The target is a DUF2690 domain-containing protein from Streptomyces.

Target sequence: MHGCTGPGCDGLAPGALGCDRADAVVTLAEHRTEEGRRVQVRYGRDCRALWARASGLRAGDRFALRLPGAPARTAGPVGEEEAAGYLATLMTGVSGPDAAAGATACLLPVHGPEECAPVR

Starting antibody Fv, with heavy chain (HC) and light chain (LC) each numbered sequentially: VH: EVQLQQSGADLVKPGASVKLSCTASGFTSTSYRMHWVKQRPEQGLEWIGRINMGSGKTKYDPKFQGKATITTDTSSNTAYLQLSSLTSEDTAVYYCASGEGSSSWLMDYWGQGTSVTVSS VL: DIQMTQSPASLSASVGETVTITCRASGNIDDSLAWYQQKQGKSPQLLVYSASRLADGVPSRFSGSGSGTQYSLKINSLQPEDFGSYYCQHTREEPYTFGGGTKLEIK

All structures and changes in binding described here are computational predictions, and none has been checked by experiment.

Round 1 tests HC K57G in CDR-H2, which leaves the predicted stability of the complex about the same. The lysine only grazes target E34, and glycine makes no lasting contact, so little appears to be lost. The starting design remains the parent sequence.

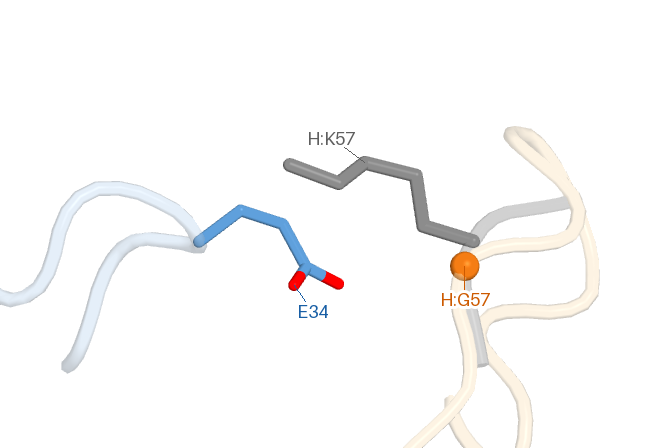
HC K57G beside target E34, with the old side chain in gray, the new one in orange and target residues in blue. The close-ups each come from a single predicted structure, whose polar contacts are dashed; the text follows the consensus of the predictions, so the two can differ.

In round 2, HC G101M in CDR-H3 is predicted to destabilize the complex severely. The glycine has no persistent contact with the target, and the methionine variant cannot be placed reliably. The contacts do not explain the loss, and the glycine stays.

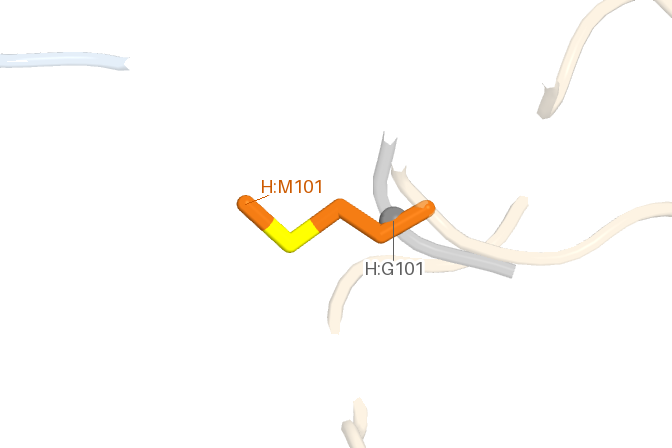
HC G101M, with no target residue near enough to be drawn.

Round 3 tries HC G101R at the same position, and it performs on a par with the parent sequence in silico. The arginine brushes target P118. Elsewhere, HC N52 gains packing against target E34, while HC S102 loses its packing against target A117. Since a long arginine is tolerated, bulk alone is unlikely to explain the methionine result. The substitution is not kept.

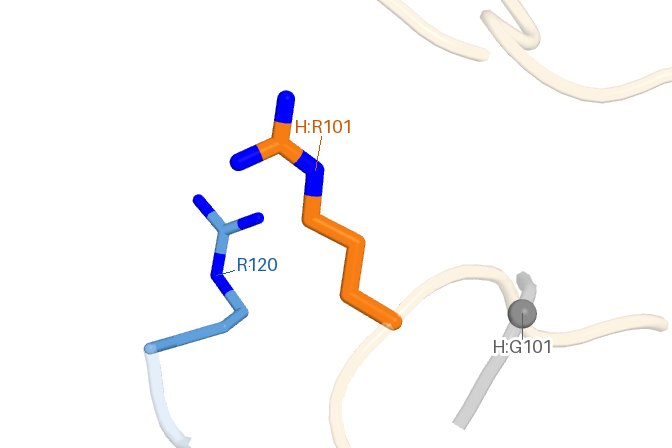
HC G101R near target R120, with the old binder overlaid on the new pose.

LC R53E, the CDR-L2 substitution in round 4, underperforms by a wide margin in silico. The arginine lies against target L28 and hydrogen bonds to the backbone of target R120, whereas the glutamate variant has no dependable binding pose. Glutamate is shorter and cannot donate a hydrogen bond to a backbone carbonyl, which may account for the loss. The parent sequence is unchanged.

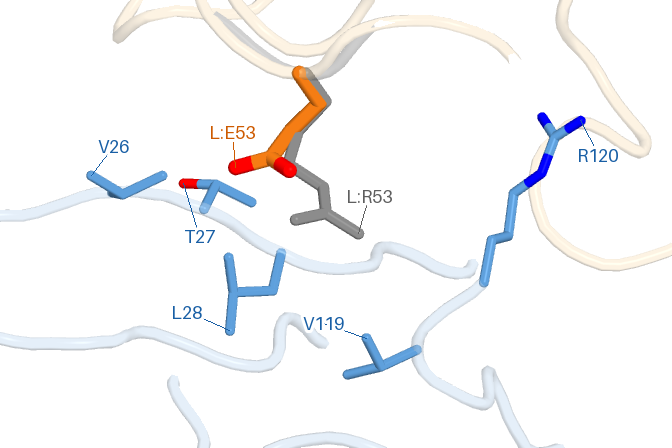
LC R53E overlaid on the earlier design's pose, with target V26, T27, L28, V119 and R120.

Round 5 introduces LC S32R in CDR-L1, and the complex is predicted to be much less stable. The serine sits in light contact with target E30 and R32, and the arginine variant's position on the target is uncertain. Although arginine could in principle pair with target E30, it plausibly crowds the site and brings positive charge too near target R32. It is dropped.

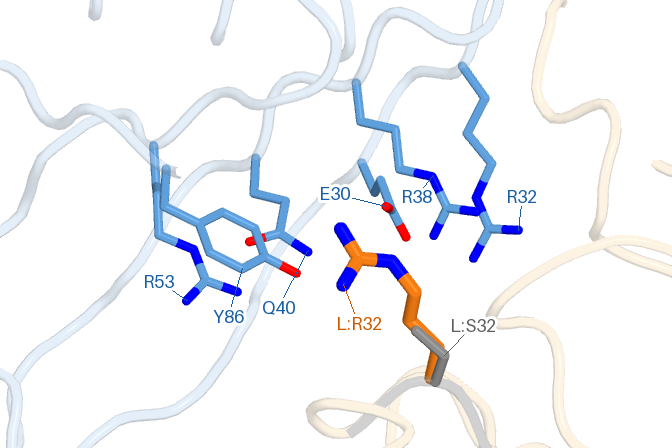
LC S32R overlaid on the earlier design's pose, among target E30, R32, R38, Q40, R53 and Y86.

With HC S102E in round 6, the design falls far behind the parent sequence in silico. This CDR-H3 serine rests against target A117, and no trustworthy pose emerges with glutamate. A longer, charged side chain may be hard to accommodate against a small nonpolar residue, so the serine is retained.

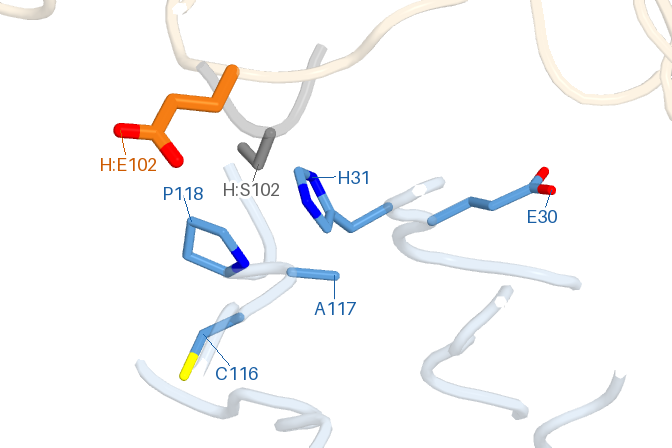
HC S102E with target E30, H31, C116, A117 and P118.

Round 7 returns to CDR-L2 with LC R53F, which is predicted to destabilize the complex strongly and is discarded. The variant cannot be positioned with confidence. Phenylalanine could in principle replace the arginine's packing on target L28, but not its hydrogen bond to the target R120 backbone. Together with the glutamate result, this suggests that the position needs a long hydrogen bond donor.

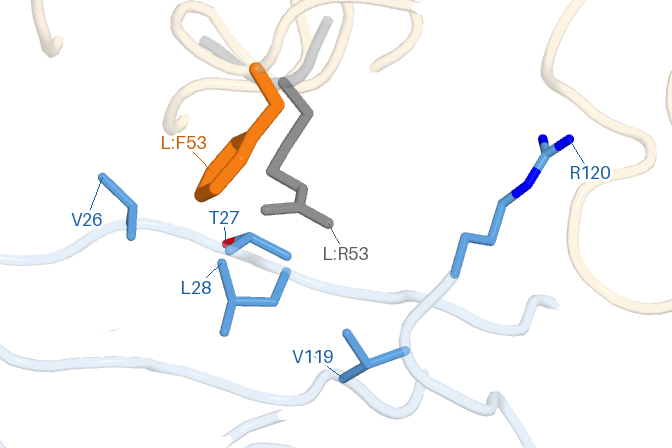
LC R53F with target V26, T27, L28, V119 and R120.

HC R33N in CDR-H1, tested in round 8, makes no appreciable difference in silico. The arginine's salt bridge to target E34 gives way to a glancing contact, and the hydrogen bond from HC N52 to that glutamate also disappears. Both seem dispensable in this variant, perhaps because HC R50 also pairs with target E34. The parent sequence keeps its arginine.

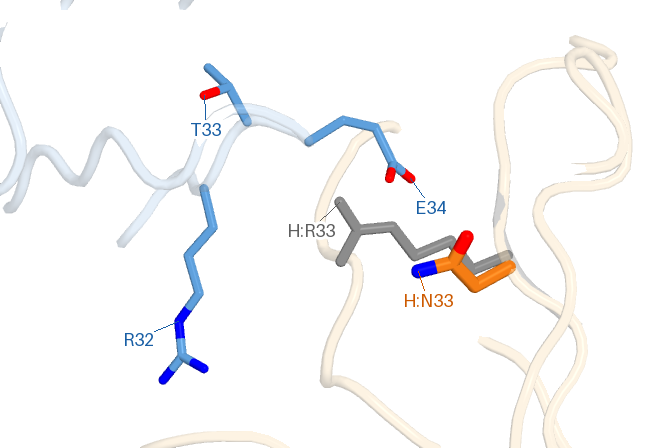
HC R33N with target R32, T33 and E34.

In round 9, LC Y96G in CDR-L3 greatly underperforms in silico. The tyrosine hydrogen bonds to target R32, and the glycine variant yields no well-defined complex. Removing the ring eliminates that bond and may also leave a cavity where the two antibody chains meet. The tyrosine stays.

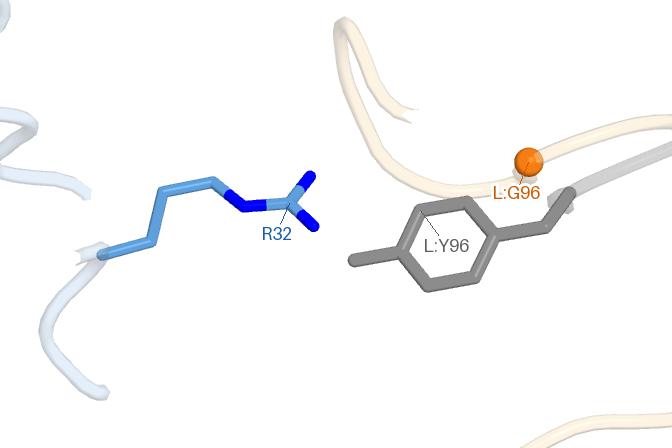
LC Y96G with target R32.

Round 10 makes HC N52D in CDR-H2, for which a large destabilization is predicted. The asparagine hydrogen bonds to target E34, while the aspartate variant's binding mode is unresolved. Round 8 loses this same bond at no evident cost, so the likelier problem is repulsion between the new carboxylate and target E34. The substitution is set aside.

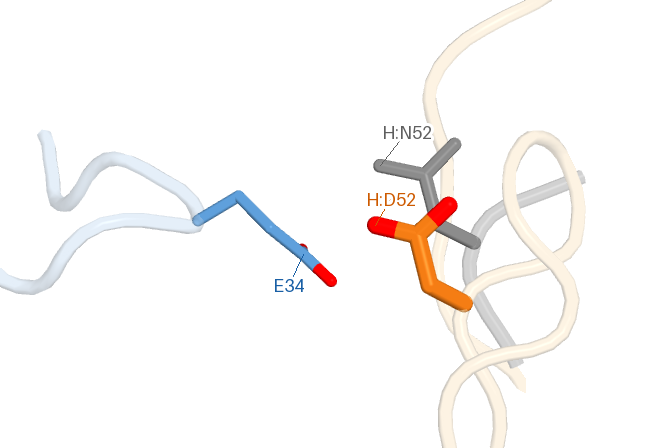
HC N52D with target E34.

HC R50K, also in CDR-H2, is predicted in round 11 to destabilize the complex sharply. The arginine forms a salt bridge with target E34, and the lysine variant has no reliable pose despite keeping the charge. The reach of arginine and its flat guanidinium group, which can offer a carboxylate two hydrogen bonds, may be what matters. The parent sequence stands.

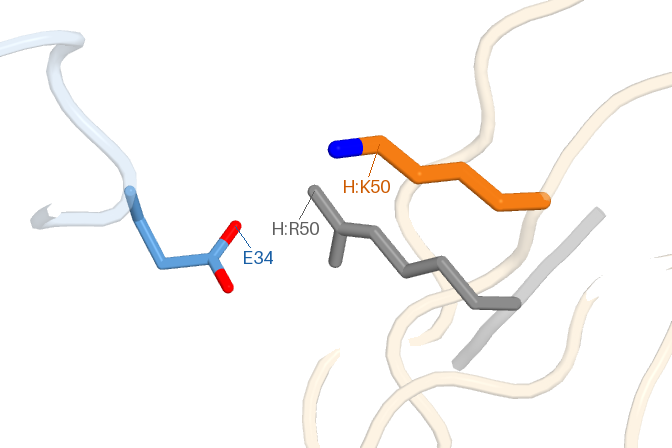
HC R50K with target E34.

For round 12, HC L106P in CDR-H3 performs far below the parent sequence in silico. The leucine makes only marginal contact with target R120, and the proline variant cannot be placed with any certainty. So faint a contact hardly explains the result, but proline restricts the backbone and removes an amide hydrogen, so it may distort the loop. It is not carried forward.

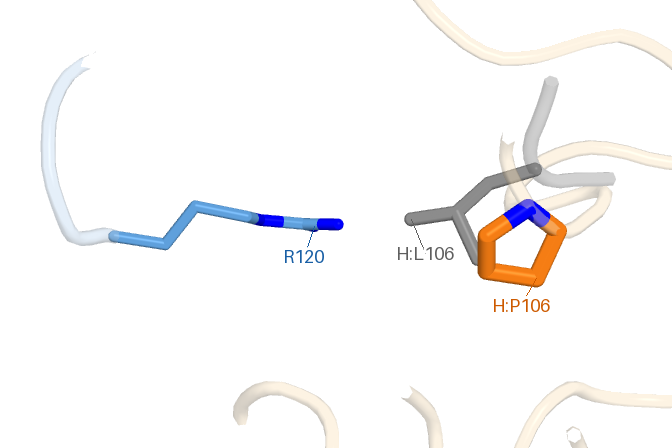
HC L106P overlaid on the earlier design's pose, near target R120.

Round 13 tests LC S50R in CDR-L2, which underperforms in silico, though less drastically. The serine just reaches target T27, and the arginine variant lacks a dependable pose. A long, charged side chain may fit poorly against this stretch of target strand. The starting design is still the parent sequence.

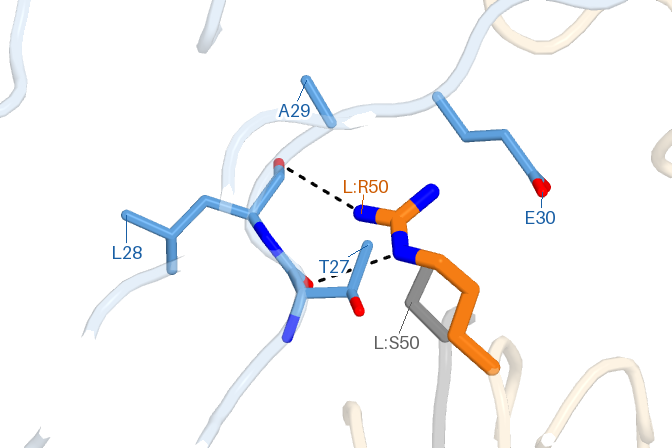
LC S50R with target T27, L28, A29 and E30.

In round 14, HC W105D in CDR-H3 is predicted to stabilize the complex substantially. The tryptophan lies against target E30 and R32 and hydrogen bonds to the E30 backbone, whereas the aspartate only skims target R32. The new contacts appear elsewhere: LC D30 gains a salt bridge to target R38 and backbone hydrogen bonds with target R38 and Q40. Meanwhile, HC S102 leaves target A117, and the backbone hydrogen bonds of LC T91 with target R32 and LC R92 with target R38 are lost. Removing the bulky ring may let the antibody settle into a better fit, though the role of the added negative charge is not separately tested. This variant becomes the parent sequence.

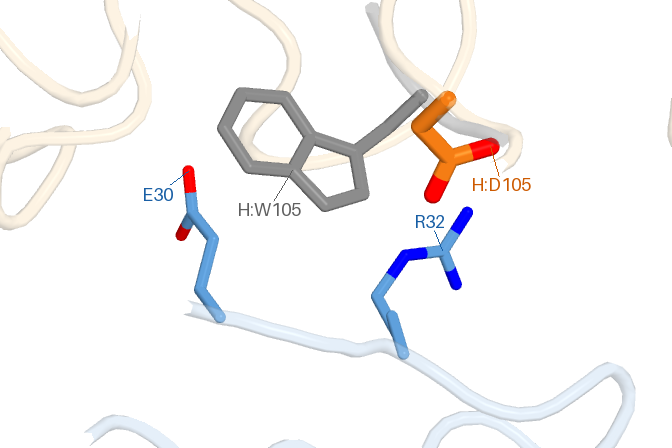
HC W105D with target E30 and R32.

Round 15 adds LC S50L, and the design far outperforms the new parent sequence in silico. In that parent the serine packs against target T27 alone, while leucine spans target T27, L28, A29 and E30. HC K57 now lies against target E34 and forms a salt bridge with target E35, and HC S102 meets target A29. In exchange, LC D30 and LC S32 give up their bonds to target R38. A medium-sized nonpolar side chain seems to cover this strand better than serine, without the length and charge of arginine, although arginine was tried only before HC W105D. The parent sequence now carries both HC W105D and LC S50L.

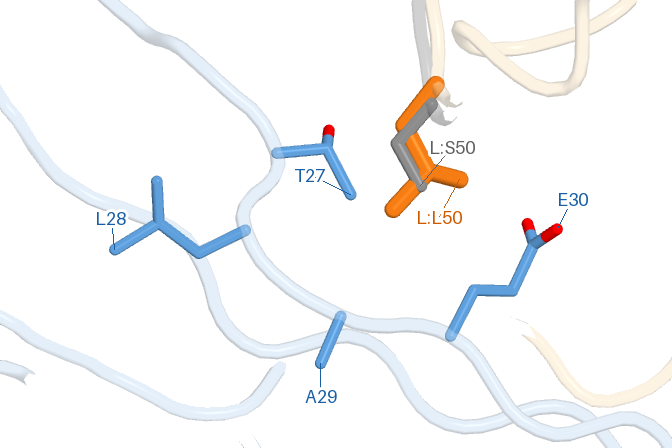
LC S50L with target T27, L28, A29 and E30.

HC S103R, the CDR-H3 substitution in round 16, is predicted to destabilize the complex. The serine lightly touches target E30, whereas the arginine presses against target R120, bringing two positive charges together. LC Y96 gains a hydrogen bond to target R32, but HC R33 loses its bond to the target R32 backbone, and HC K57 loses its contacts with target E34 and E35. Repulsion and the shifted fit plausibly outweigh the added contacts, and the serine is kept.

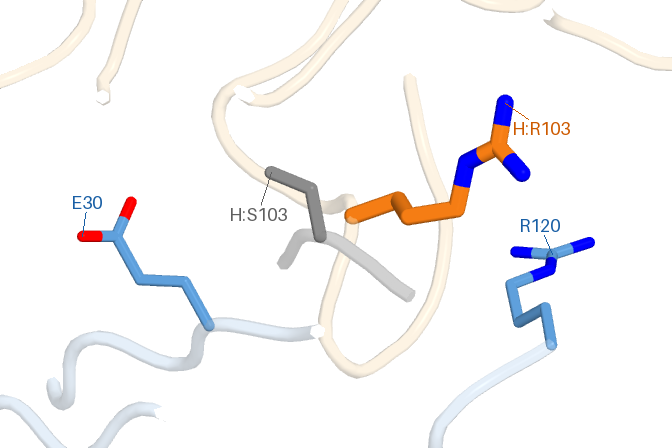
HC S103R with target E30 and R120.

The best design overall combines HC W105D and LC S50L. It greatly outperforms the starting design in silico, and its interface is modelled with confidence.

Final sequence: VH: EVQLQQSGADLVKPGASVKLSCTASGFTSTSYRMHWVKQRPEQGLEWIGRINMGSGKTKYDPKFQGKATITTDTSSNTAYLQLSSLTSEDTAVYYCASGEGSSSDLMDYWGQGTSVTVSS VL: DIQMTQSPASLSASVGETVTITCRASGNIDDSLAWYQQKQGKSPQLLVYLASRLADGVPSRFSGSGSGTQYSLKINSLQPEDFGSYYCQHTREEPYTFGGGTKLEIK

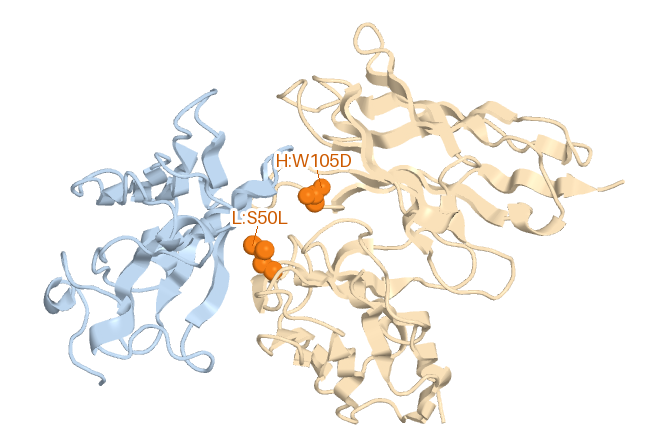
The whole final complex, with the target in pale blue, the binder in pale orange and the side chains that differ from the start as orange spheres.

The predictions favor a binder that fits closely along the target strand from T27 to R32. In the final model, the nonpolar LC L50 covers target T27 to E30, and LC R53, a long hydrogen bond donor, packs against target L28 and bonds to its backbone. Small polar residues complete the fit: HC S102 and S104 pair backbone to backbone with target E30, LC S32 hydrogen bonds to that glutamate, and HC S102 also bonds to the backbone of target P118 and R120. Aspartate is preferred to tryptophan at HC 105, apparently for the fit it allows elsewhere.

Around this strand, the models favor complementary charge. The acidic loop at target E34 and E35 is met by HC R33, R50, N52 and K57, with arginine at HC 50 preferred even to lysine. HC R33 and K57 appear replaceable in the starting design, but both make more contacts in the final one. Target R53, R42 and R32 pair with the acidic LC D30, D31 and E94, respectively, and target Y86 hydrogen bonds with LC D30 and R92.

The predictions argue against acidic residues at HC 52 and HC 102, against arginine at LC 32, LC 50 and HC 103, and against glutamate or phenylalanine at LC 53. Judging from the starting design, they also disfavor methionine at HC 101, proline at HC 106 and glycine in place of LC Y96.